User: Which surface does my minibinder cover on its target, a type II toxin-antitoxin system VapC family toxin from a Candidatus Woesearchaeota archaeon?

Target: MTLVFDTSLLIEIEKRNKAVIEKLKEYMELYPAAPQITFMNYFEFYDGIQGKQLHNKEKALAFINNFNMINIIKKTGETLSGLKRKYEKLGNIIPLADLMIASQVIENNLILVTLDKDFERIEEMNKIILSI

Starting binder: MDPKDELFNLARGGREPIRRDPRRFRRRQARAFKRVLDDAGFPLEDDEDELEEILDLIDDIGRSRRPGPKLFYFLLLIVEVGDFANDVREREAQ

Computed backbone of the complex, before any changes:
């Protein structure tokens, strides 16, 4: 299975967070295919760098543009609808952005790597939540 | 071409860094860093830790046989070289 890097993780890699990087080296040995990102991950990262000076923006774009981004397709909408209805029925209201990320991870049979513990709530999604 | 821009372009790399000859890539990076150091007047000792980290990443990329680890080390190289190029850019603006 292939890893998906969440936005929180992408930010810490660009900051050269040594604890995060060392932990990721361990997981890259277990899951050696090229890591991917979702549409929401790209959006959040791209939006977050718009205030940077030109040279820093160029560095950030060089970083993020090396990832394959998983495109949204009609199946993504179908998966999203199923998750939304399930968790509403269970009384667990999950933010749409998190369900969007989960939909792409689930439908592509991937593993989300994240620092955000809120993803524990989404049972269908394979995930690695880093505690740093 | 501005030496800082050359370093940034090398950090952005070839489109397929996994298939590139690691020794050829290392030689190109070493020449670019030597030019930047010579132009900026950096004592090697002052930048030794950052340069060592860059060279270690180049070695890690060259030794990686799987696409995930190879891409991951290349991403780290982009960040490291980008920060180095920004430091050189700041020094030249003084």

Expert: It covers a largely helical surface with a hydrophobic patch that includes target Phe5, Ile13, Ile21, Leu24, Phe63 and Phe67. The site also takes in a target loop around Pro32 and polar residues such as Arg16, His55, Asn56 and Lys59. The 94-residue binder meets it mainly through its fifth helix. All structures and binding effects here are computed estimates, untested by experiment.

User: What happens to binding when the binder carries Arg15Leu?

Expert: Arg15, in the binder's second helix, has no stable target contact. Predicted binding improves, making this the best design so far. Leucine makes no stable contact either, so the contacts do not explain the gain. Each design builds on the best so far, so Arg15Leu carries forward.

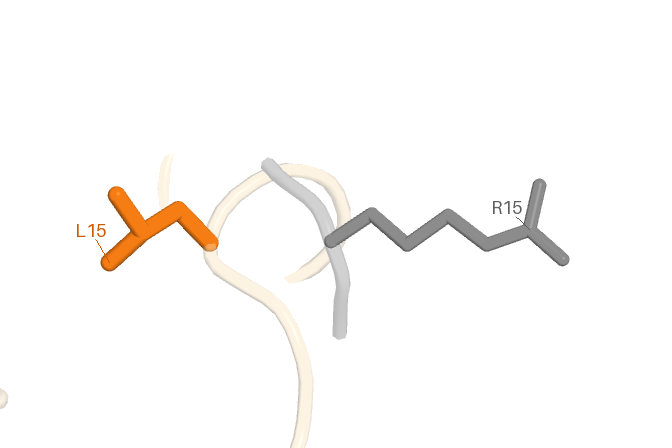
Arg15Leu, with the old side chain in gray overlaid on the new pose and the new one in orange; target residues, otherwise blue, are too distant to appear. The close-ups each come from a single predicted structure, whose polar contacts are dashed; some don't hold up in repeat predictions, and the text doesn't count them.

User: Up, down, or flat: binding after Glu53Trp/Pro69Tyr/Leu75Tyr?

Expert: Binder Glu53 grazes target Arg16, Pro69 rests on target Met28 and Pro32, and Leu75 lies against target Phe63 and Phe67. The prediction is sharply down, and no reliable bound arrangement emerges. Three bulky aromatics may overcrowd the interface, but none can be blamed individually.

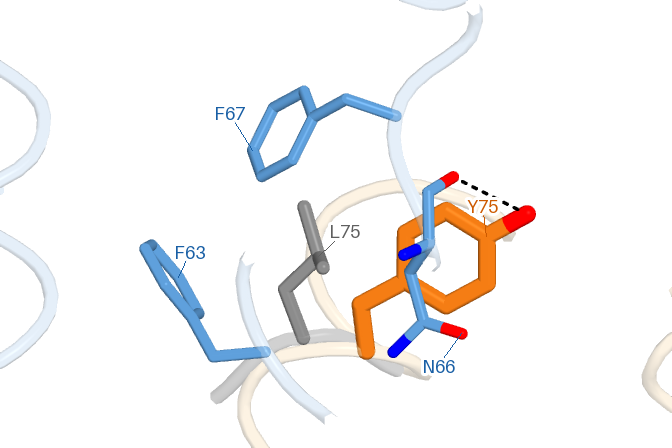
Leu75Tyr with target Phe63, Asn66 and Phe67.

User: Should I prioritize Tyr73Glu when choosing which binders to make?

Expert: Tyr73, on the binder's fifth helix, leans against target Lys25. Deprioritize it, as predicted binding falls. Glutamate makes no lasting contact, despite the lysine's opposite charge. Binder Arg66 gains a salt bridge to target Glu29, but binder Glu80 loses its bridge to target Arg16, and packing shifts elsewhere. The ring probably suits the lysine's hydrocarbon stem better than a carboxylate does.

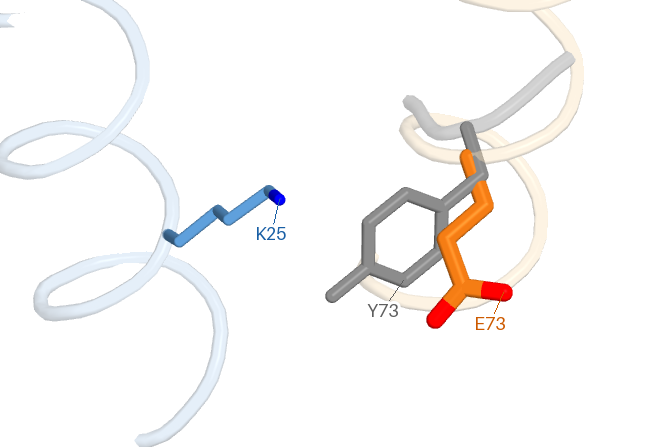
Tyr73Glu with target Lys25.

User: What happens to binding with Glu6Arg?

Expert: Glu6, in the binder's first helix, does not engage the target. Binding is expected to stay level, so the substitution is not kept. Arginine finds no partner on the target either, which may be why reversing the charge matters little.

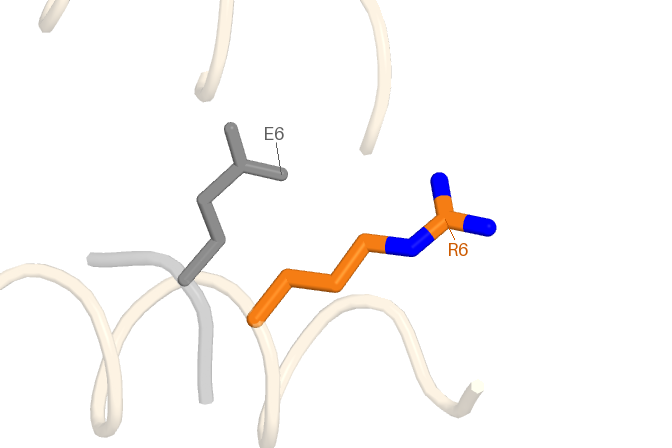
Glu6Arg, with no target residue near enough to show.

User: Up, down, or flat after Leu75Phe?

Expert: Binder Leu75 sits against target Phe63 and Phe67. Modelled binding goes down. Phenylalanine keeps both partners and adds target Asn66, but among other shifts, binder Leu71 loses target Pro35. The larger, stiffer side chain may nudge the helix out of place, so extra contacts need not mean a better fit.

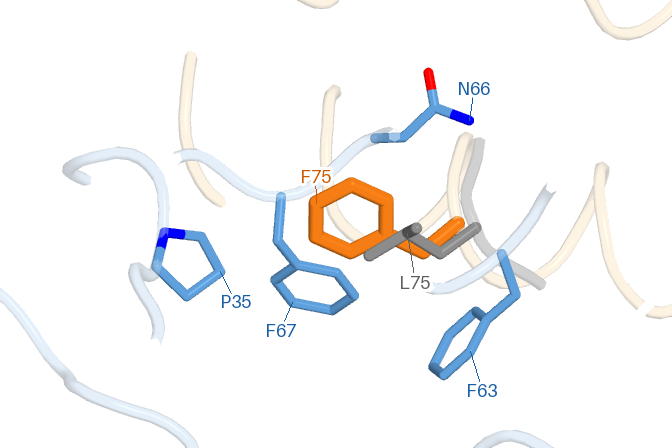
Leu75Phe with target Pro35, Phe63, Asn66 and Phe67.

User: Should I prioritize Phe74Asn?

Expert: Binder Phe74 lies against target Asn66. No, predicted binding falls steeply, and the binder has no dependable placement. Asparagine could in principle hydrogen-bond to that neighbor, but the ring's broad surface probably matters more, either for covering the target or for supporting the binder's helix.

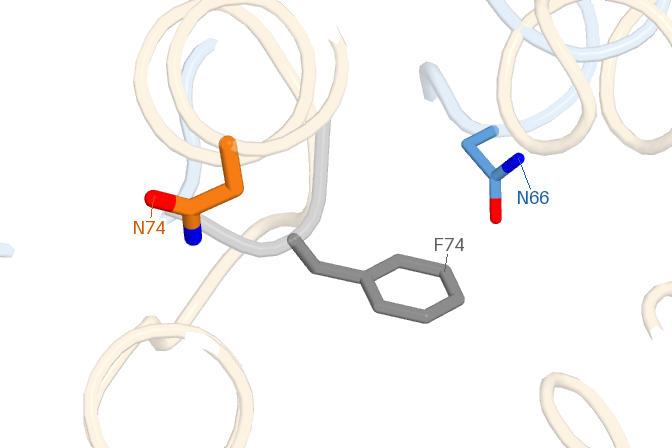
Phe74Asn overlaid on the earlier design's pose, with target Asn66.

User: What happens when the binder carries Val79Trp?

Expert: Binder Val79 nestles among target Glu14, Arg16 and Phe63. Binding is predicted to deteriorate greatly. With no trustworthy complex, the new contacts are unknown, though tryptophan's rigid double ring is plausibly too large for this space.

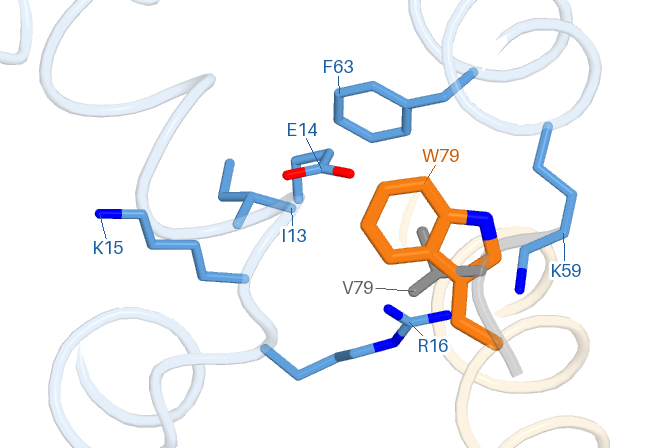
Val79Trp with target Ile13, Glu14, Lys15, Arg16, Lys59 and Phe63.

User: Up, down, or flat after Ala40Leu?

Expert: Ala40, in the binder's third helix, makes no persistent target contact. Predicted binding is up by a large margin, and Ala40Leu joins Arg15Leu in the best design so far. Leucine does not engage the target either. It might improve the binder's internal packing, but the interface contacts offer no explanation.

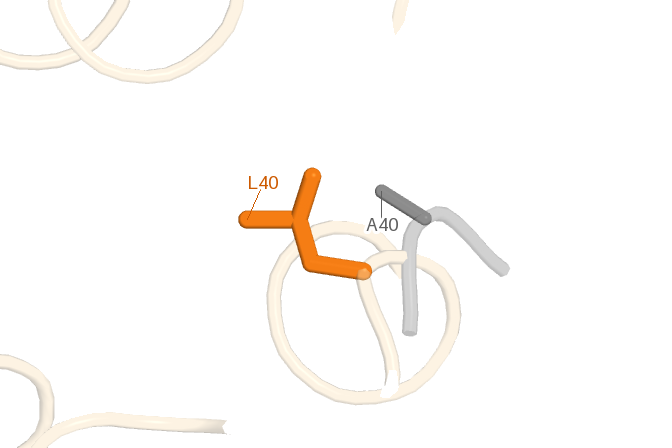
Ala40Leu, with the old binder overlaid on the new pose and no target residue in range.

User: Is Pro67Asp/Phe72Glu/Phe74Tyr worth prioritizing?

Expert: Binder Pro67 brushes target Pro32 and Ala34, Phe72 sits among target Phe5, Ile13, Ile21, Leu24 and Lys25, and Phe74 meets target Asn66. No, expected binding falls sharply, leaving no credible bound arrangement. Burying glutamate's charge in a greasy pocket is a likely cause, although this design does not separate the three substitutions.

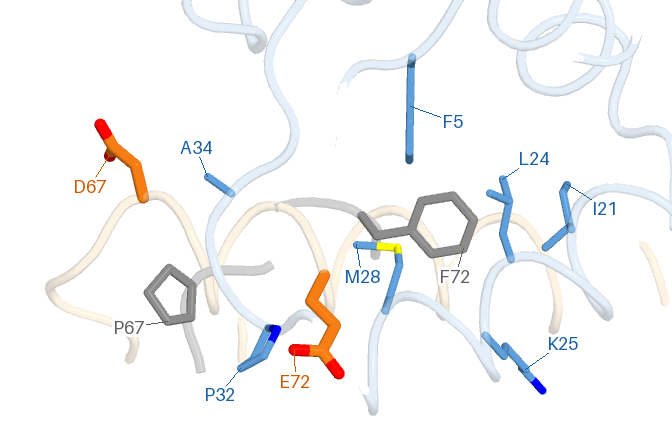
Phe72Glu and Pro67Asp with target Phe5, Ile21, Leu24, Lys25, Met28, Pro32 and Ala34.

User: What happens to binding with Phe74Asp?

Expert: This again replaces the binder ring resting on target Asn66. Modelled binding deteriorates severely, and the binder's placement becomes uncertain. Aspartate and asparagine are both small, polar and relatively poor helix formers, so lost packing or a less stable helix could account for both results.

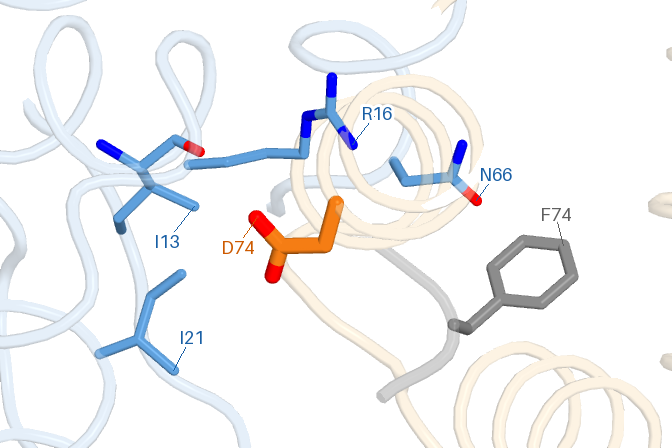
Phe74Asp overlaid on the earlier design's pose, with target Ile13, Arg16, Ile21 and Asn66.

User: Up, down, or flat after Arg89Ser?

Expert: Arg89, late in the binder's fifth helix, lies against target His55 and hydrogen-bonds to it. The prediction is down. Serine holds no steady contact with the target, probably because it is too short to span the gap that arginine crosses.

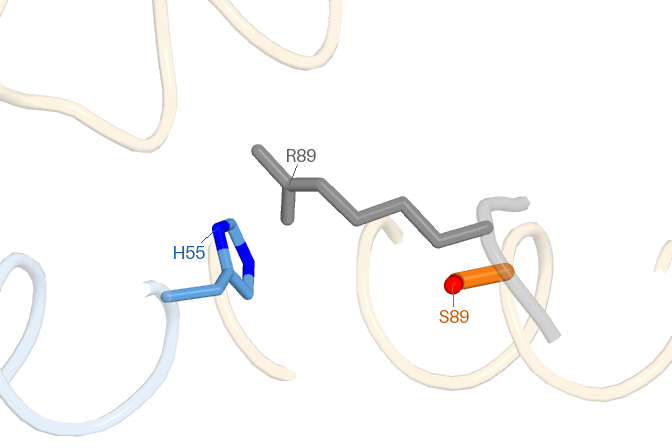
Arg89Ser with target His55.

User: Should I prioritize Lys34Arg/Val79Leu/Glu80Ala?

Expert: Binder Lys34, in the third helix, has no regular target partner. Val79 touches target Glu14, Arg16 and Phe63, and Glu80 forms a salt bridge with that same arginine. Yes, predicted binding rises, and all three substitutions enter the best design so far.

Binder Leu79 keeps valine's partners and adds target Ile13 and Lys59, suggesting that it fills the space without tryptophan's bulk. Ala80 only grazes target Arg16, which now pairs with Glu53 on the binder's fourth helix, while binder Arg34 makes no stable contact. Leucine is an appealing explanation, but the gain belongs to the combination.

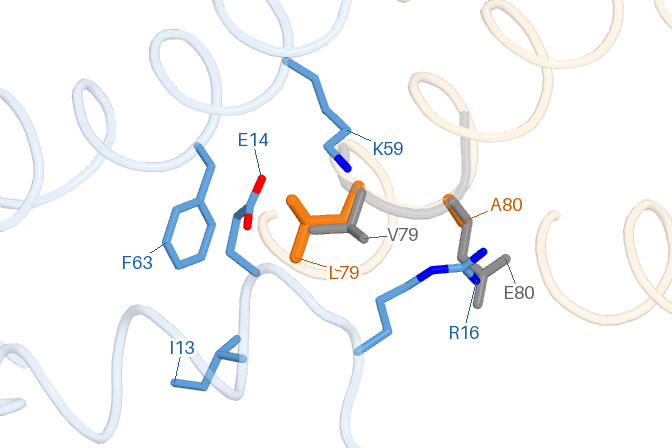
Val79Leu and Glu80Ala with target Ile13, Glu14, Arg16, Lys59 and Phe63.

User: What happens when the binder carries Ser64Ala?

Expert: Ser64, in the loop before the binder's fifth helix, has no lasting target contact. Binding is predicted to improve, so this becomes the best design so far. Alanine has no such contact either, but binder Leu75 now reaches target Asn66. A subtle change in the loop may adjust how the helix sits.

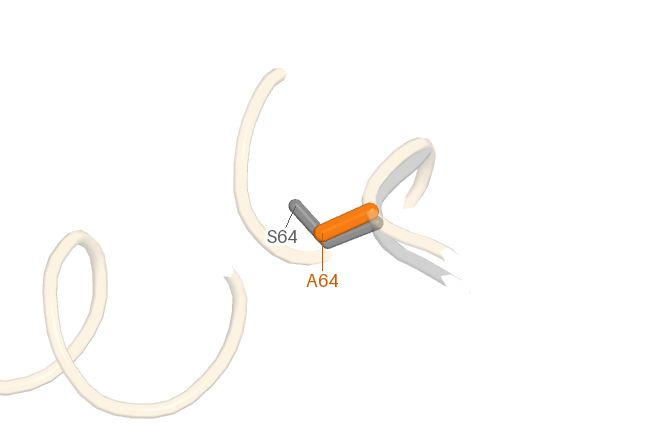
Ser64Ala, with no target residue close enough to draw.

User: Up, down, or flat after Pro3Ala/Arg26Ala/Glu92Leu?

Expert: These lie in the binder's first, third and fifth helices, none in steady contact with the target. Computed binding is far down. The replacements do not engage the target either, and binder Leu75 loses target Asn66. That hardly explains so large a drop, and an effect on the binder's own fold is only a guess.

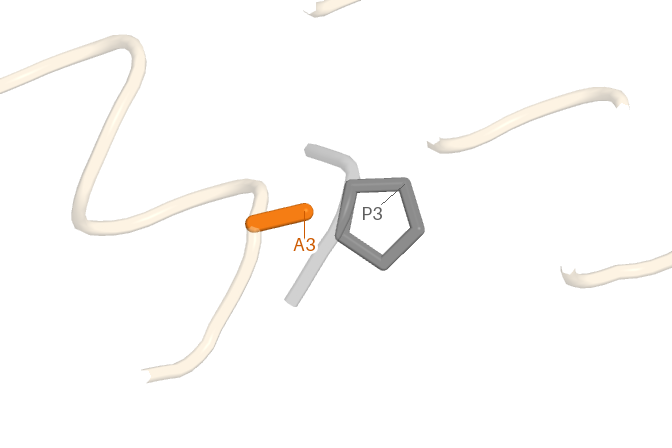
Pro3Ala, with no target residue nearby.

User: Should I prioritize Pro69Trp?

Expert: Pro69, near the start of the binder's fifth helix, rests on target Pro32. No, predicted binding falls a long way. Tryptophan lies against target Lys25, Met28 and Glu29 instead. Meanwhile, binder Phe8 loses its hold on target Glu58, Lys59 and Ala62, which it touches in the best design so far. The big ring may tilt the binder and lift its first helix away.

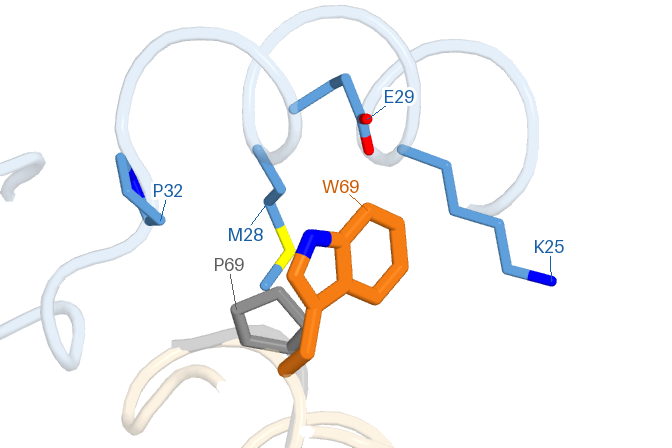
Pro69Trp with target Lys25, Met28, Glu29 and Pro32.

User: What happens to binding with Asn86Asp?

Expert: Binder Asn86 sits against target His55 and hydrogen-bonds to its backbone and to target Asn56. Predicted binding deteriorates greatly. Aspartate trades those contacts for a salt bridge to target Lys59, which binder Leu79 no longer touches. Asparagine's amide can donate hydrogen bonds whereas a carboxylate cannot, and the new charge pair apparently fails to compensate.

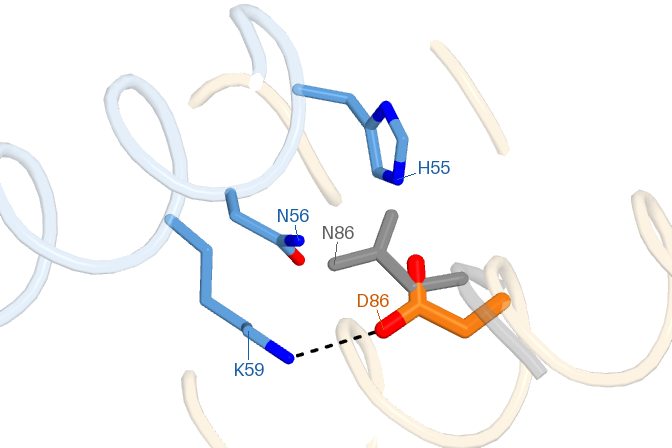
Asn86Asp with target His55, Asn56 and Lys59.

User: Which design comes out best overall?

Expert: The one carrying Arg15Leu/Lys34Arg/Ala40Leu/Ser64Ala/Val79Leu/Glu80Ala, which is predicted to bind far better than the starting binder, with a confidently modelled interface.

Its sequence: MDPKDELFNLARGGLEPIRRDPRRFRRRQARAFRRVLDDLGFPLEDDEDELEEILDLIDDIGRARRPGPKLFYFLLLILAVGDFANDVREREAQ

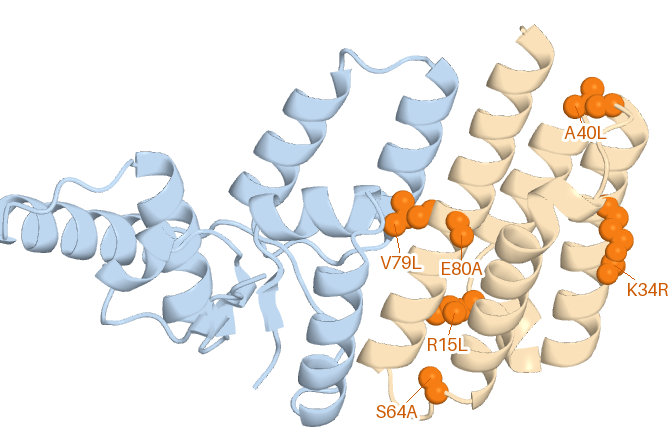
The final complex, with the target pale blue, the binder pale orange and side chains that differ from the start as orange spheres.

User: What does this target want from a binder?

Expert: The predictions favor a fifth helix with a closely fitted hydrophobic face. On the binder, that means Phe72 in the pocket around target Ile21, Leu75 against target Phe63 and Phe67, and a medium aliphatic side chain such as leucine at position 79. They also favor aromatic rings at binder positions 73 and 74, against target Lys25 and Asn66, and compact Pro69 beside target Pro32.

Among polar contacts, they favor a neutral amide at binder position 86 and a long arginine at 89, both engaging target His55. The best model also pairs binder Asp83 with target Arg16 and Lys59, and binder Glu53 with target Arg16, though neither acid is varied alone. Away from the interface, binder Leu15, Leu40 and Ala64 each help predicted binding.

The predictions argue against tryptophan at binder positions 69 or 79, phenylalanine at 75, small polar residues at 74 or 89, and acids at 73, 86 and probably 72. They also warn against assuming that a residue is free to change just because it does not touch the target.